Researcher: How can one small protein cover a greasy strand surface that also carries lysines, and grip a neighbouring loop that ends in an arginine? That is the problem posed by this target, a protease complex subunit PrcB family protein from Alkaliphilus. The binder is a 94-residue minibinder.

Target: MNILLDSSNEIMEDVSFQVLKLSDNKIKIMVHWNQTPSTGYKIKIEEVKFEENKIKVLYKKYKPREDSINCQVISRPVDIWEGMVEGEYDEYYVALVDQ

Starting binder: SEIKEILEEFEEAVKKFVPDIDSEDLEQQVEVYAWFIILIDNDKAIEILKEAVEKIKEEASKAKSYEEREKVVYERINESLDKLFKLLDEEQKQ

Folding the sequences together gives this model.
Amino acid sequence: MNILLDSSNEIMEDVSFQVLKLSDNKIKIMVHWNQTPSTGYKIKIEEVKFEENKIKVLYKKYKPREDSINCQVISRPVDIWEGMVEGEYDEYYVALVDQ
Amino acid sequence: SEIKEILEEFEEAVKKFVPDIDSEDLEQQVEVYAWFIILIDNDKAIEILKEAVEKIKEEASKAKSYEEREKVVYERINESLDKLFKLLDEEQKQ
């Protein structure tokens, strides 16, 4: 396996991603939620699926609990996944899937 | 190394001023900075992190409440991330 390319149209206003190649068959994927109004918001990668040369990153956004106390600063929640690349494609395409 | 030292200094500063921070959240933030240092020109990313740490230490030490300290820490972290994302975007358009 070689280079991992391409973003599906990154949503700069909501959620975007970055990929880091660790070795020939290991990668890290970071998803980040662009600018939330306070602390307490979370984003989690629920599953990463390999479908041929497509990497589906299934993520879920969590709002703070209604009764929690959060700092009122703009924040950027993130989550990171590390795993083995499945398949033997020269290029992969990433798709973010909101759960 | 210089990278390890600045990441440790960041973690120590945050623990000092926001001692009840979730340890997994702090570890994740450290990993995010390490990620940017790897993806970007290390010197530029390191300088942004150093500046954020210096501002945290200066401003949080002057805060008069836990709420003010927490706000300062998160504001400097978010500011640094804005700068890092802008740098990454500029390099990817090369």

Modeller: Every structure and binding effect discussed here is a computed estimate, not a measurement, and would need experimental confirmation. In the starting model, binder helix 2 lies on the strands, with Trp35 over target Leu20, Met30 and Ile80, while Asp25 and Glu31 pair with target Lys42 and Lys28. Binder helix 4 follows the target loop from Cys71 to Arg76, where Asp82 forms a salt bridge with Arg76. This design is the first parent.

Researcher: Take Lys71 to Ser with Leu81 to Asn. Both mutations shorten or polarize a helix 4 side chain. What happens?

Modeller: The mutant is computed to be neutral, so the parent stays. Lys71 rests on target Val73 and Leu81 on target Arg76; Ser71 keeps only marginal contact and Asn81 has none that lasts. New salt bridges from binder Asp22 and Glu24 to target Lys42 and Lys44 may offset those losses.

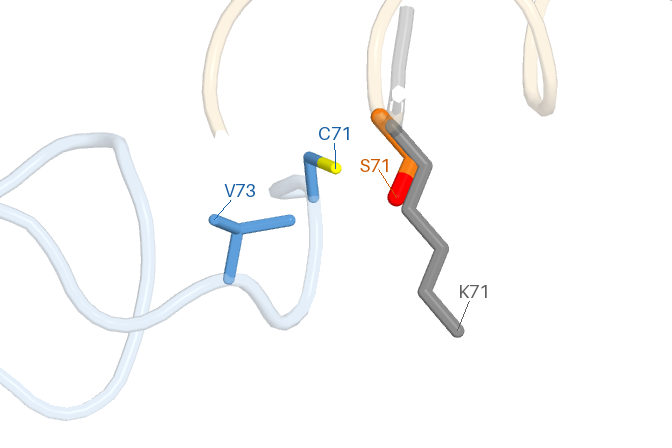
Close-up of Lys71 to Ser, old side chain gray, new one orange, with target Cys71 and Val73 in blue. Throughout, dashed lines are the polar contacts of just the one model drawn; some don't hold up in repeat predictions, and the text doesn't count them.

Researcher: What if position 71 becomes aromatic instead, Lys71 to Tyr, alongside Asn42 to Ser in a binder loop?

Modeller: Again no clear change is computed, and the parent is kept. Tyr71 covers target Cys71 as well as Val73, but the broader contact brings no predicted gain. Residue 42 has no steady target contact with either side chain, so it offers little to interpret.

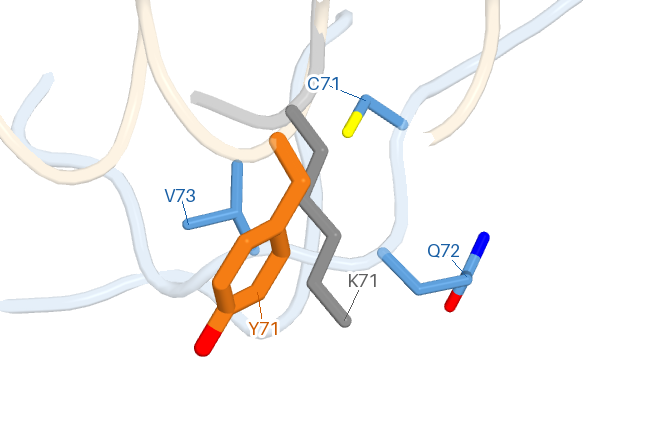
Close-up of Lys71 to Tyr beside target Cys71, Gln72 and Val73.

Researcher: On helix 2, consider Glu31 to Trp with Ile38 to Leu: one mutation trades charge for a large ring, the other reshapes an aliphatic side chain.

Modeller: That pair is computed to be unfavorable, and the parent remains. Glu31 forms a salt bridge with target Lys28 and lies against Ile80; Trp31 only grazes Ile80. Leu38 also loses Ile38's contact with target Leu20. Losing the negative charge near Lys28 probably hurts, though the two mutations are not separated.

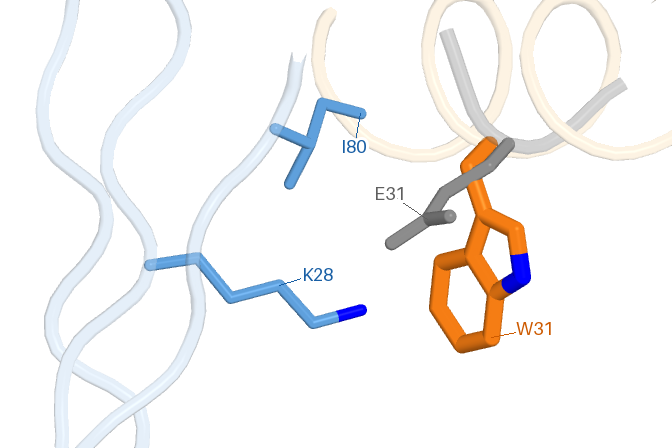
Close-up of Glu31 to Trp, with target Lys28 and Ile80.

Researcher: Now Glu75 to Phe and Phe85 to Asn, which add one ring to helix 4 and remove another.

Modeller: Binding is predicted to suffer: the mutant is computed to be unfavorable, leaving the parent in place. Phe85 lies against target His32 and Arg76, whereas Asn85 makes only slight contact with them. Phe75 does no better, touching Val73 less than Glu75 does. The smaller, polar Asn probably cannot replace the ring's contact surface.

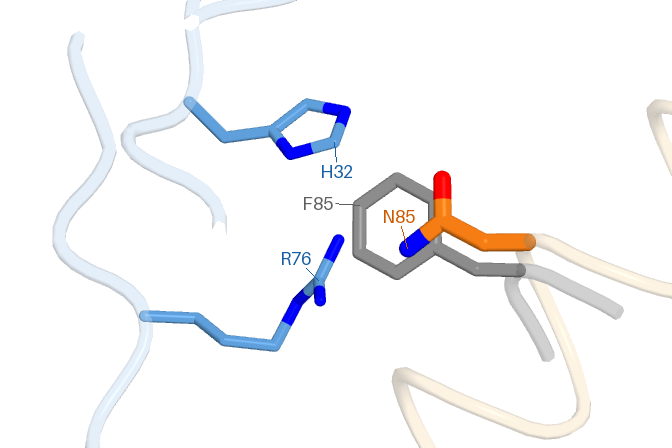
Close-up of Phe85 to Asn, with target His32 and Arg76.

Researcher: Consider Trp35 to Phe, a smaller aromatic, together with Glu75 to Arg, a charge reversal.

Modeller: Computed to be strongly favorable, this mutant becomes the new parent. Phe35 keeps Trp35's contacts with target Gln18, Val19, Leu20, Lys28, Met30 and Ile80, losing only Ile29. Arg75 has no steady contact, while binder Asn78 gains Ser75 and Phe85 gains Met30. These modest changes do not explain so large a gain, nor show which mutation drives it.

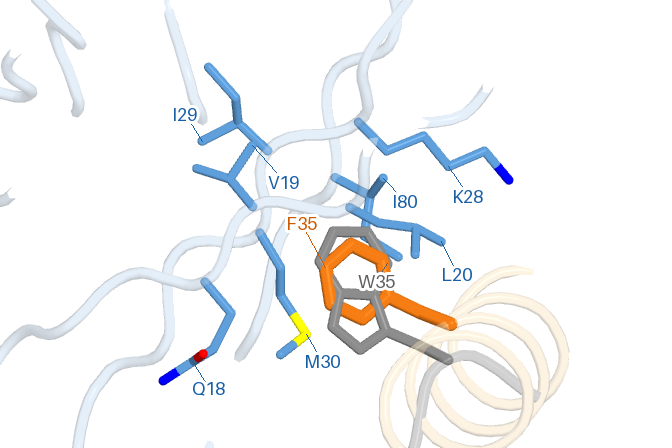
Close-up of Trp35 to Phe over target Gln18, Val19, Leu20, Lys28, Ile29, Met30 and Ile80.

Researcher: With that parent, does Glu31 to Phe work, paired with Glu70 to Lys?

Modeller: The pair is computed to be strongly unfavorable, so the parent holds. Phe31 has a weaker contact with target Ile80 than Glu31 does, and Lys70 still rests on Cys71 as Glu70 did. Both mutations remove negative charge from a binder facing several basic target residues, which may contribute, but the contacts alone do not account for the size of the loss.

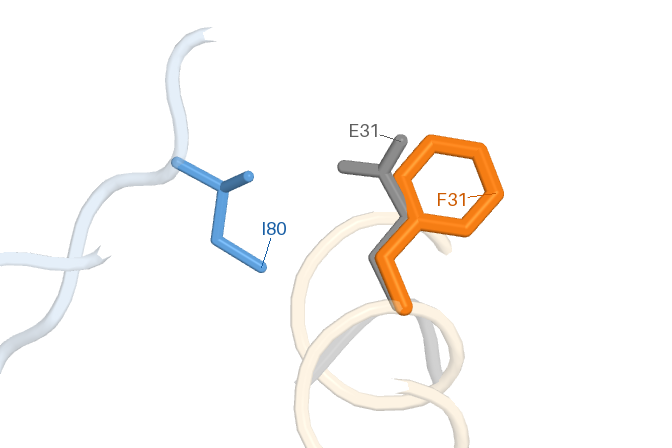
Close-up of Glu31 to Phe, with target Ile80.

Researcher: Next come Lys71 to Ile, making that side chain aliphatic, and Asn78 to Arg, adding positive charge.

Modeller: Here the result is computed to be unfavorable; the parent is unchanged. Ile71 retains target Cys71 and Val73. Arg78 touches Ile74 and hydrogen-bonds to the backbone of Ser75, but sits close to target Arg76. Repulsion between the like charges is a plausible reason for the loss.

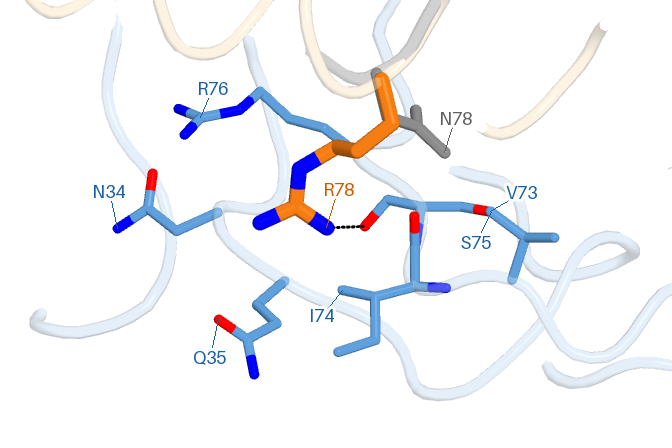
Close-up of Asn78 to Arg, with target Asn34, Gln35, Val73, Ile74, Ser75 and Arg76.

Researcher: Could position 35 take a charge? Try Phe35 to Arg with Lys71 to Val.

Modeller: A strongly unfavorable effect is computed, and the parent stays. Neither new side chain is placed with confidence, so their contacts cannot be described. What is replaced at 35 is a ring spread over target Leu20, Met30 and Ile80, and a charged Arg is probably a poor match for that greasy surface.

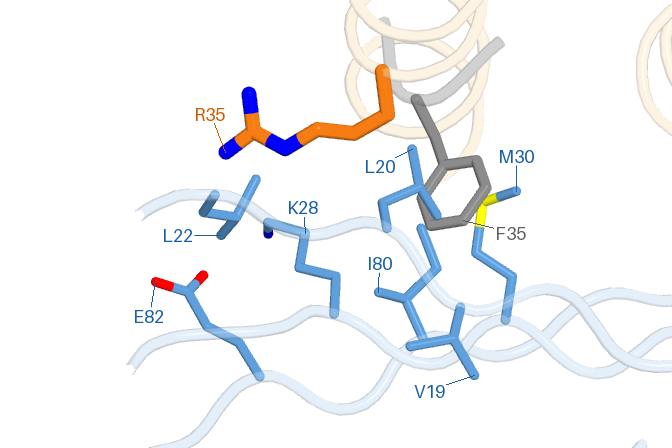
Close-up of Phe35 to Arg, with target Val19, Leu20, Leu22, Lys28, Met30, Ile80 and Glu82.

Researcher: Then Leu39 to Glu on helix 2, with Gln92 to Met near the end of helix 4?

Modeller: This mutant, too, is computed to be strongly unfavorable and is not carried forward. Glu39 still touches target Leu20, but binder Phe35 loses Gln18 and Ile38 loses Leu20. Met92 drops a marginal contact with Gln18. A negative charge probably suits the surface at Leu20 less well than Leu39 does.

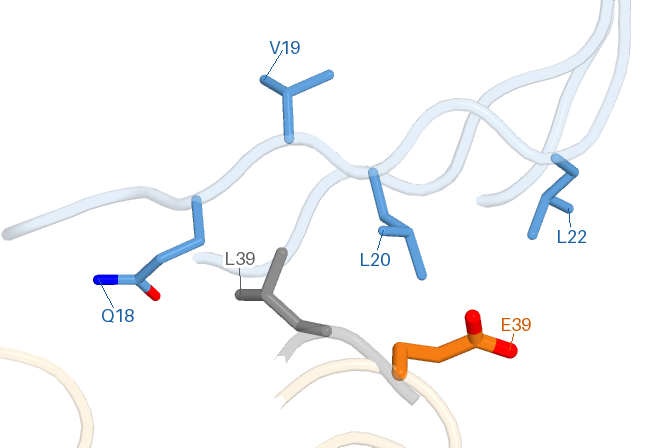
Close-up of Leu39 to Glu, with target Gln18, Val19, Leu20 and Leu22.

Researcher: Perhaps 35 tolerates a polar side chain without charge: Phe35 to Gln, again with Gln92 to Met.

Modeller: The prediction is strongly unfavorable, and the parent remains. Gln35 keeps target Lys28 and Ile80 but gives up Gln18, Val19, Leu20 and Met30. Lacking a hydrophobic ring, it probably covers the strands poorly. Met92 again loses its slight contact with Gln18, and its share of the loss is unknown.

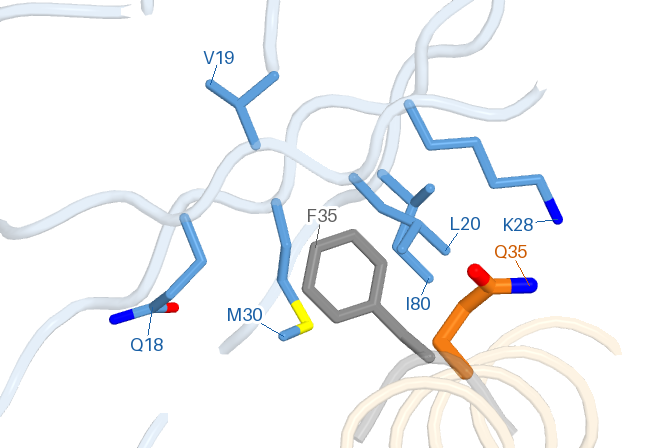
Close-up of Phe35 to Gln, with target Gln18, Val19, Leu20, Lys28, Met30 and Ile80.

Researcher: What about Val32 to Thr, nearly the same size but more polar, and Asn78 to Glu, now a negative charge?

Modeller: Together they are computed to be favorable, making this the new parent. Thr32 keeps target Val78 but loses Met30. Glu78 retains Ile74, exchanges Ser75 for Arg76 and forms a salt bridge with that arginine. This opposite-charge pairing is the likelier source of the gain, though the mutations are not tested apart.

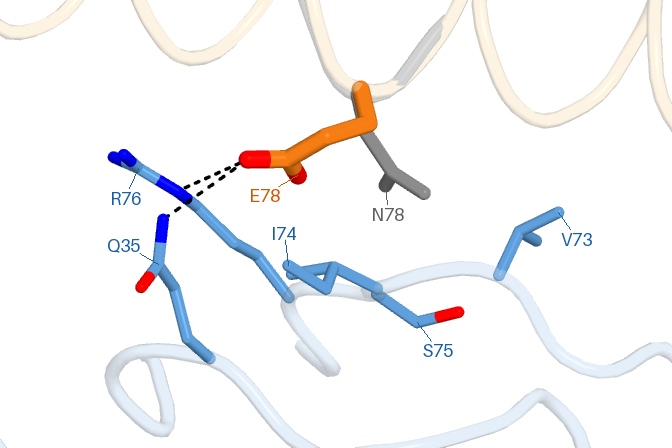
Close-up of Asn78 to Glu, with target Gln35, Val73, Ile74, Ser75 and Arg76.

Researcher: Does the larger ring fit this new parent? Consider Phe35 to Trp with Glu70 to Ala.

Modeller: No; the mutant is computed to be strongly unfavorable, and the parent stays. Trp35 touches target Lys28, Ile80 and Glu82 but misses Leu20 and Met30, which Phe35 covers. Ala70 barely reaches Cys71. The bulkier ring may settle less well here, but the shortened residue 70 could share the blame.

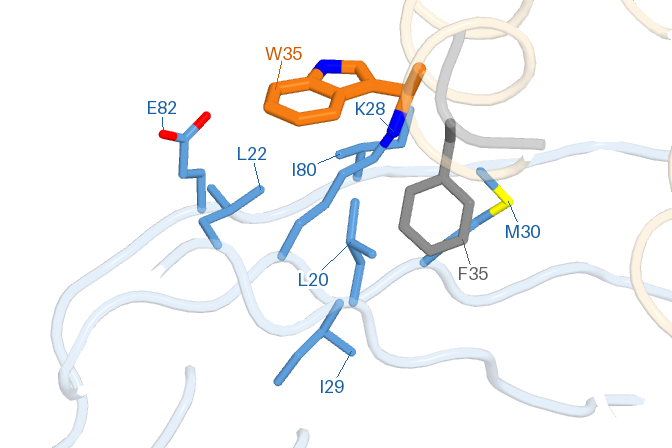
Close-up of Phe35 to Trp, with target Leu20, Leu22, Lys28, Ile29, Met30, Ile80 and Glu82.

Researcher: And Glu70 to Lys combined with Glu78 back to Asn?

Modeller: It is computed to be unfavorable, so the parent is retained. Asn78 still touches target Ile74 but loses the salt bridge with Arg76, and Lys70 has less contact with Cys71 than Glu70. Removing negative charge near Arg76 is a reasonable explanation, although Lys70 may also contribute.

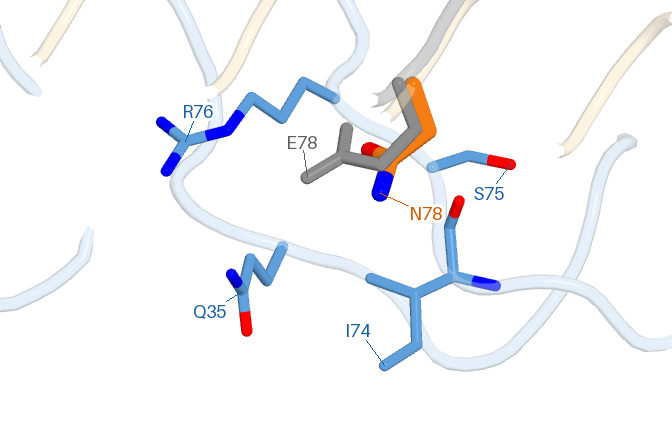
Close-up of Glu78 to Asn, with target Gln35, Ile74, Ser75 and Arg76.

Researcher: Glu78 to Gln keeps the length and drops the charge. Leu88 to Ile comes with it.

Modeller: That exchange is computed to be neutral, and the parent carries on. Gln78 loses the salt bridge but contacts target Val73 and Ser75 and hydrogen-bonds to the backbone of Arg76, which may compensate. Ile88 rests on Gln18 just as Leu88 does.

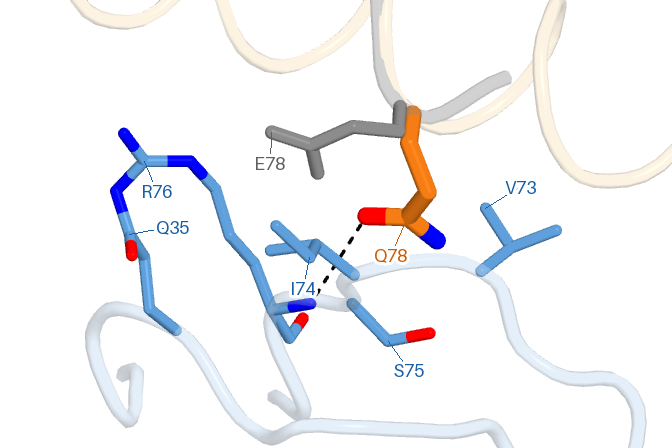
Close-up of Glu78 to Gln, with target Gln35, Val73, Ile74, Ser75 and Arg76.

Researcher: Now Lys71 to Gln, losing a charge, with Leu81 to Lys, gaining one.

Modeller: A favorable effect is computed, and this mutant becomes the parent. Lys81 keeps Leu81's contact with target Arg76 and adds a hydrogen bond to its backbone. Glu78 gains a similar bond and touches Val73 and Ser75. Gln71 contacts the loop only lightly. The added polar bonding may explain the gain, despite lost contacts from Thr32 to Val78 and Tyr74 to Val73.

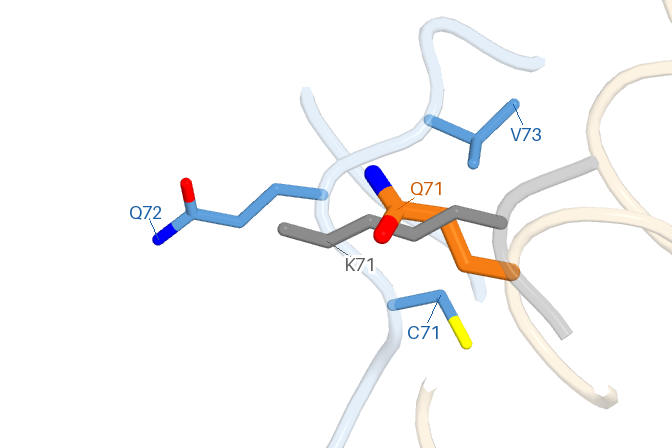
Close-up of Lys71 to Gln, with target Cys71, Gln72 and Val73.

Researcher: Could more grease help at Gln28? Take Gln28 to Phe with Phe85 to Thr.

Modeller: The combination is computed to be unfavorable, and the parent is kept. Phe28 covers target Val78, Asp79 and Ile80 but gives up Gln28's hydrogen bonds to the Val78 backbone and to Asp79. Thr85 keeps Arg76 but loses Met30 and His32. Lost polar bonding and a lost ring could both matter.

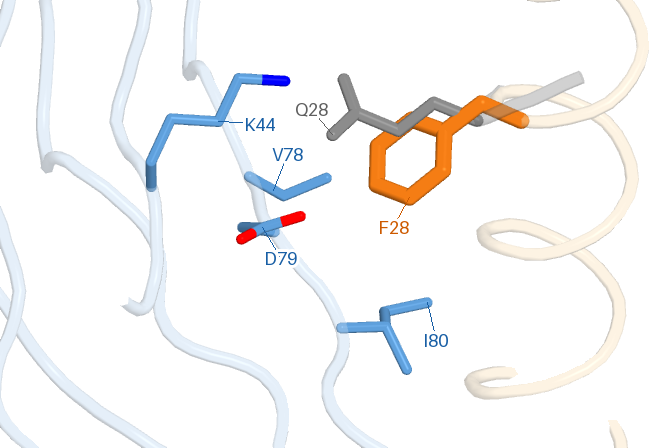
Close-up of Gln28 to Phe, with target Lys44, Val78, Asp79 and Ile80.

Researcher: Lastly, Asp25 to Tyr removes a charge, while Asp82 to Glu only lengthens one.

Modeller: Little changes: the mutant is computed to be neutral, and the parent stands. Glu82 preserves the salt bridge with target Arg76. Tyr25 loses the one with Lys42, but binder Glu24 now pairs with Lys42 and Lys44, a likely compensation.

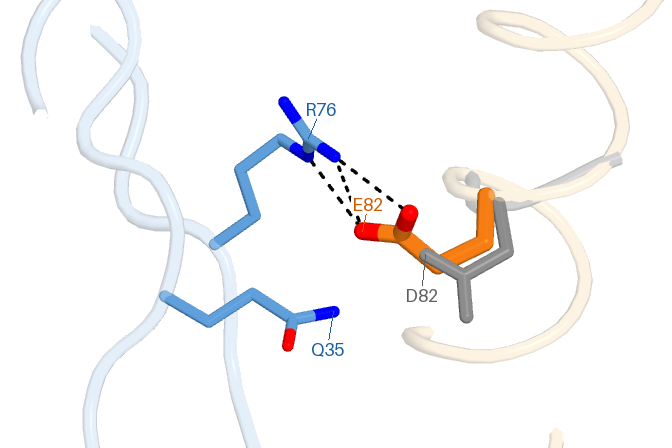
Close-up of Asp82 to Glu, with target Gln35 and Arg76.

Researcher: Which design is the overall best?

Modeller: It is the parent carrying Trp35 to Phe, Glu75 to Arg, Val32 to Thr, Asn78 to Glu, Lys71 to Gln and Leu81 to Lys. Relative to the start, it is computed to be strongly favorable.

Final binder: SEIKEILEEFEEAVKKFVPDIDSEDLEQQVETYAFFIILIDNDKAIEILKEAVEKIKEEASKAKSYEEREQVVYRRIEESKDKLFKLLDEEQKQ

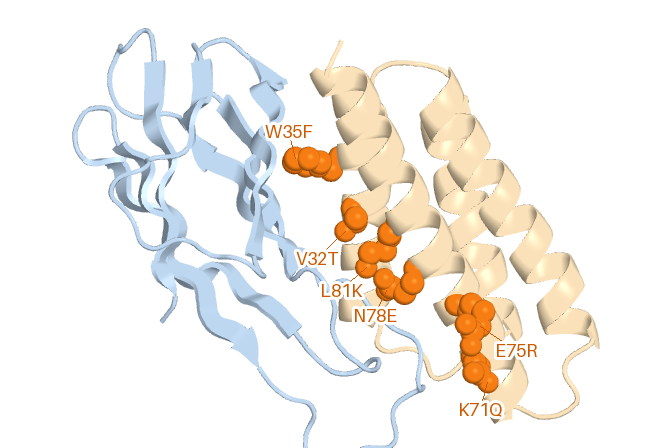
The whole final complex, target pale blue and binder pale orange, with side chains that differ from the start as orange spheres.

Researcher: What does this target want from a binder?

Modeller: The predictions favor a hydrophobic centre on helix 2. Phe35 suits the surface formed by target Leu20, Met30 and Ile80; mutants with Arg, Gln or a return to Trp there all fare much worse, though each carries a second mutation. Leu39 is best left hydrophobic, with the same caution. Around that centre, polar groups matter: Gln28 bonds to target Val78 and Asp79, and Glu31 looks preferable to Phe or Trp.

On helix 4, the predictions favor acidic residues facing target Arg76. Asp82 or Glu82 can pair with it, and Glu78 looks better than Asn or Arg, while Gln78 is about equal. Lys81 can still work beside that arginine, apparently by bonding to its backbone. Phe85 merits keeping, since both mutants that lose it fare worse. Position 71 is more forgiving: Ser and Tyr appear in neutral pairs and Gln in a favorable one, whereas Ile and Val appear only in losing pairs.

Avoid putting charge into the greasy centre, adding an arginine at 78, or trading away Glu31 or Glu70 lightly. Glu70's own role remains unresolved, because every mutation there comes with another.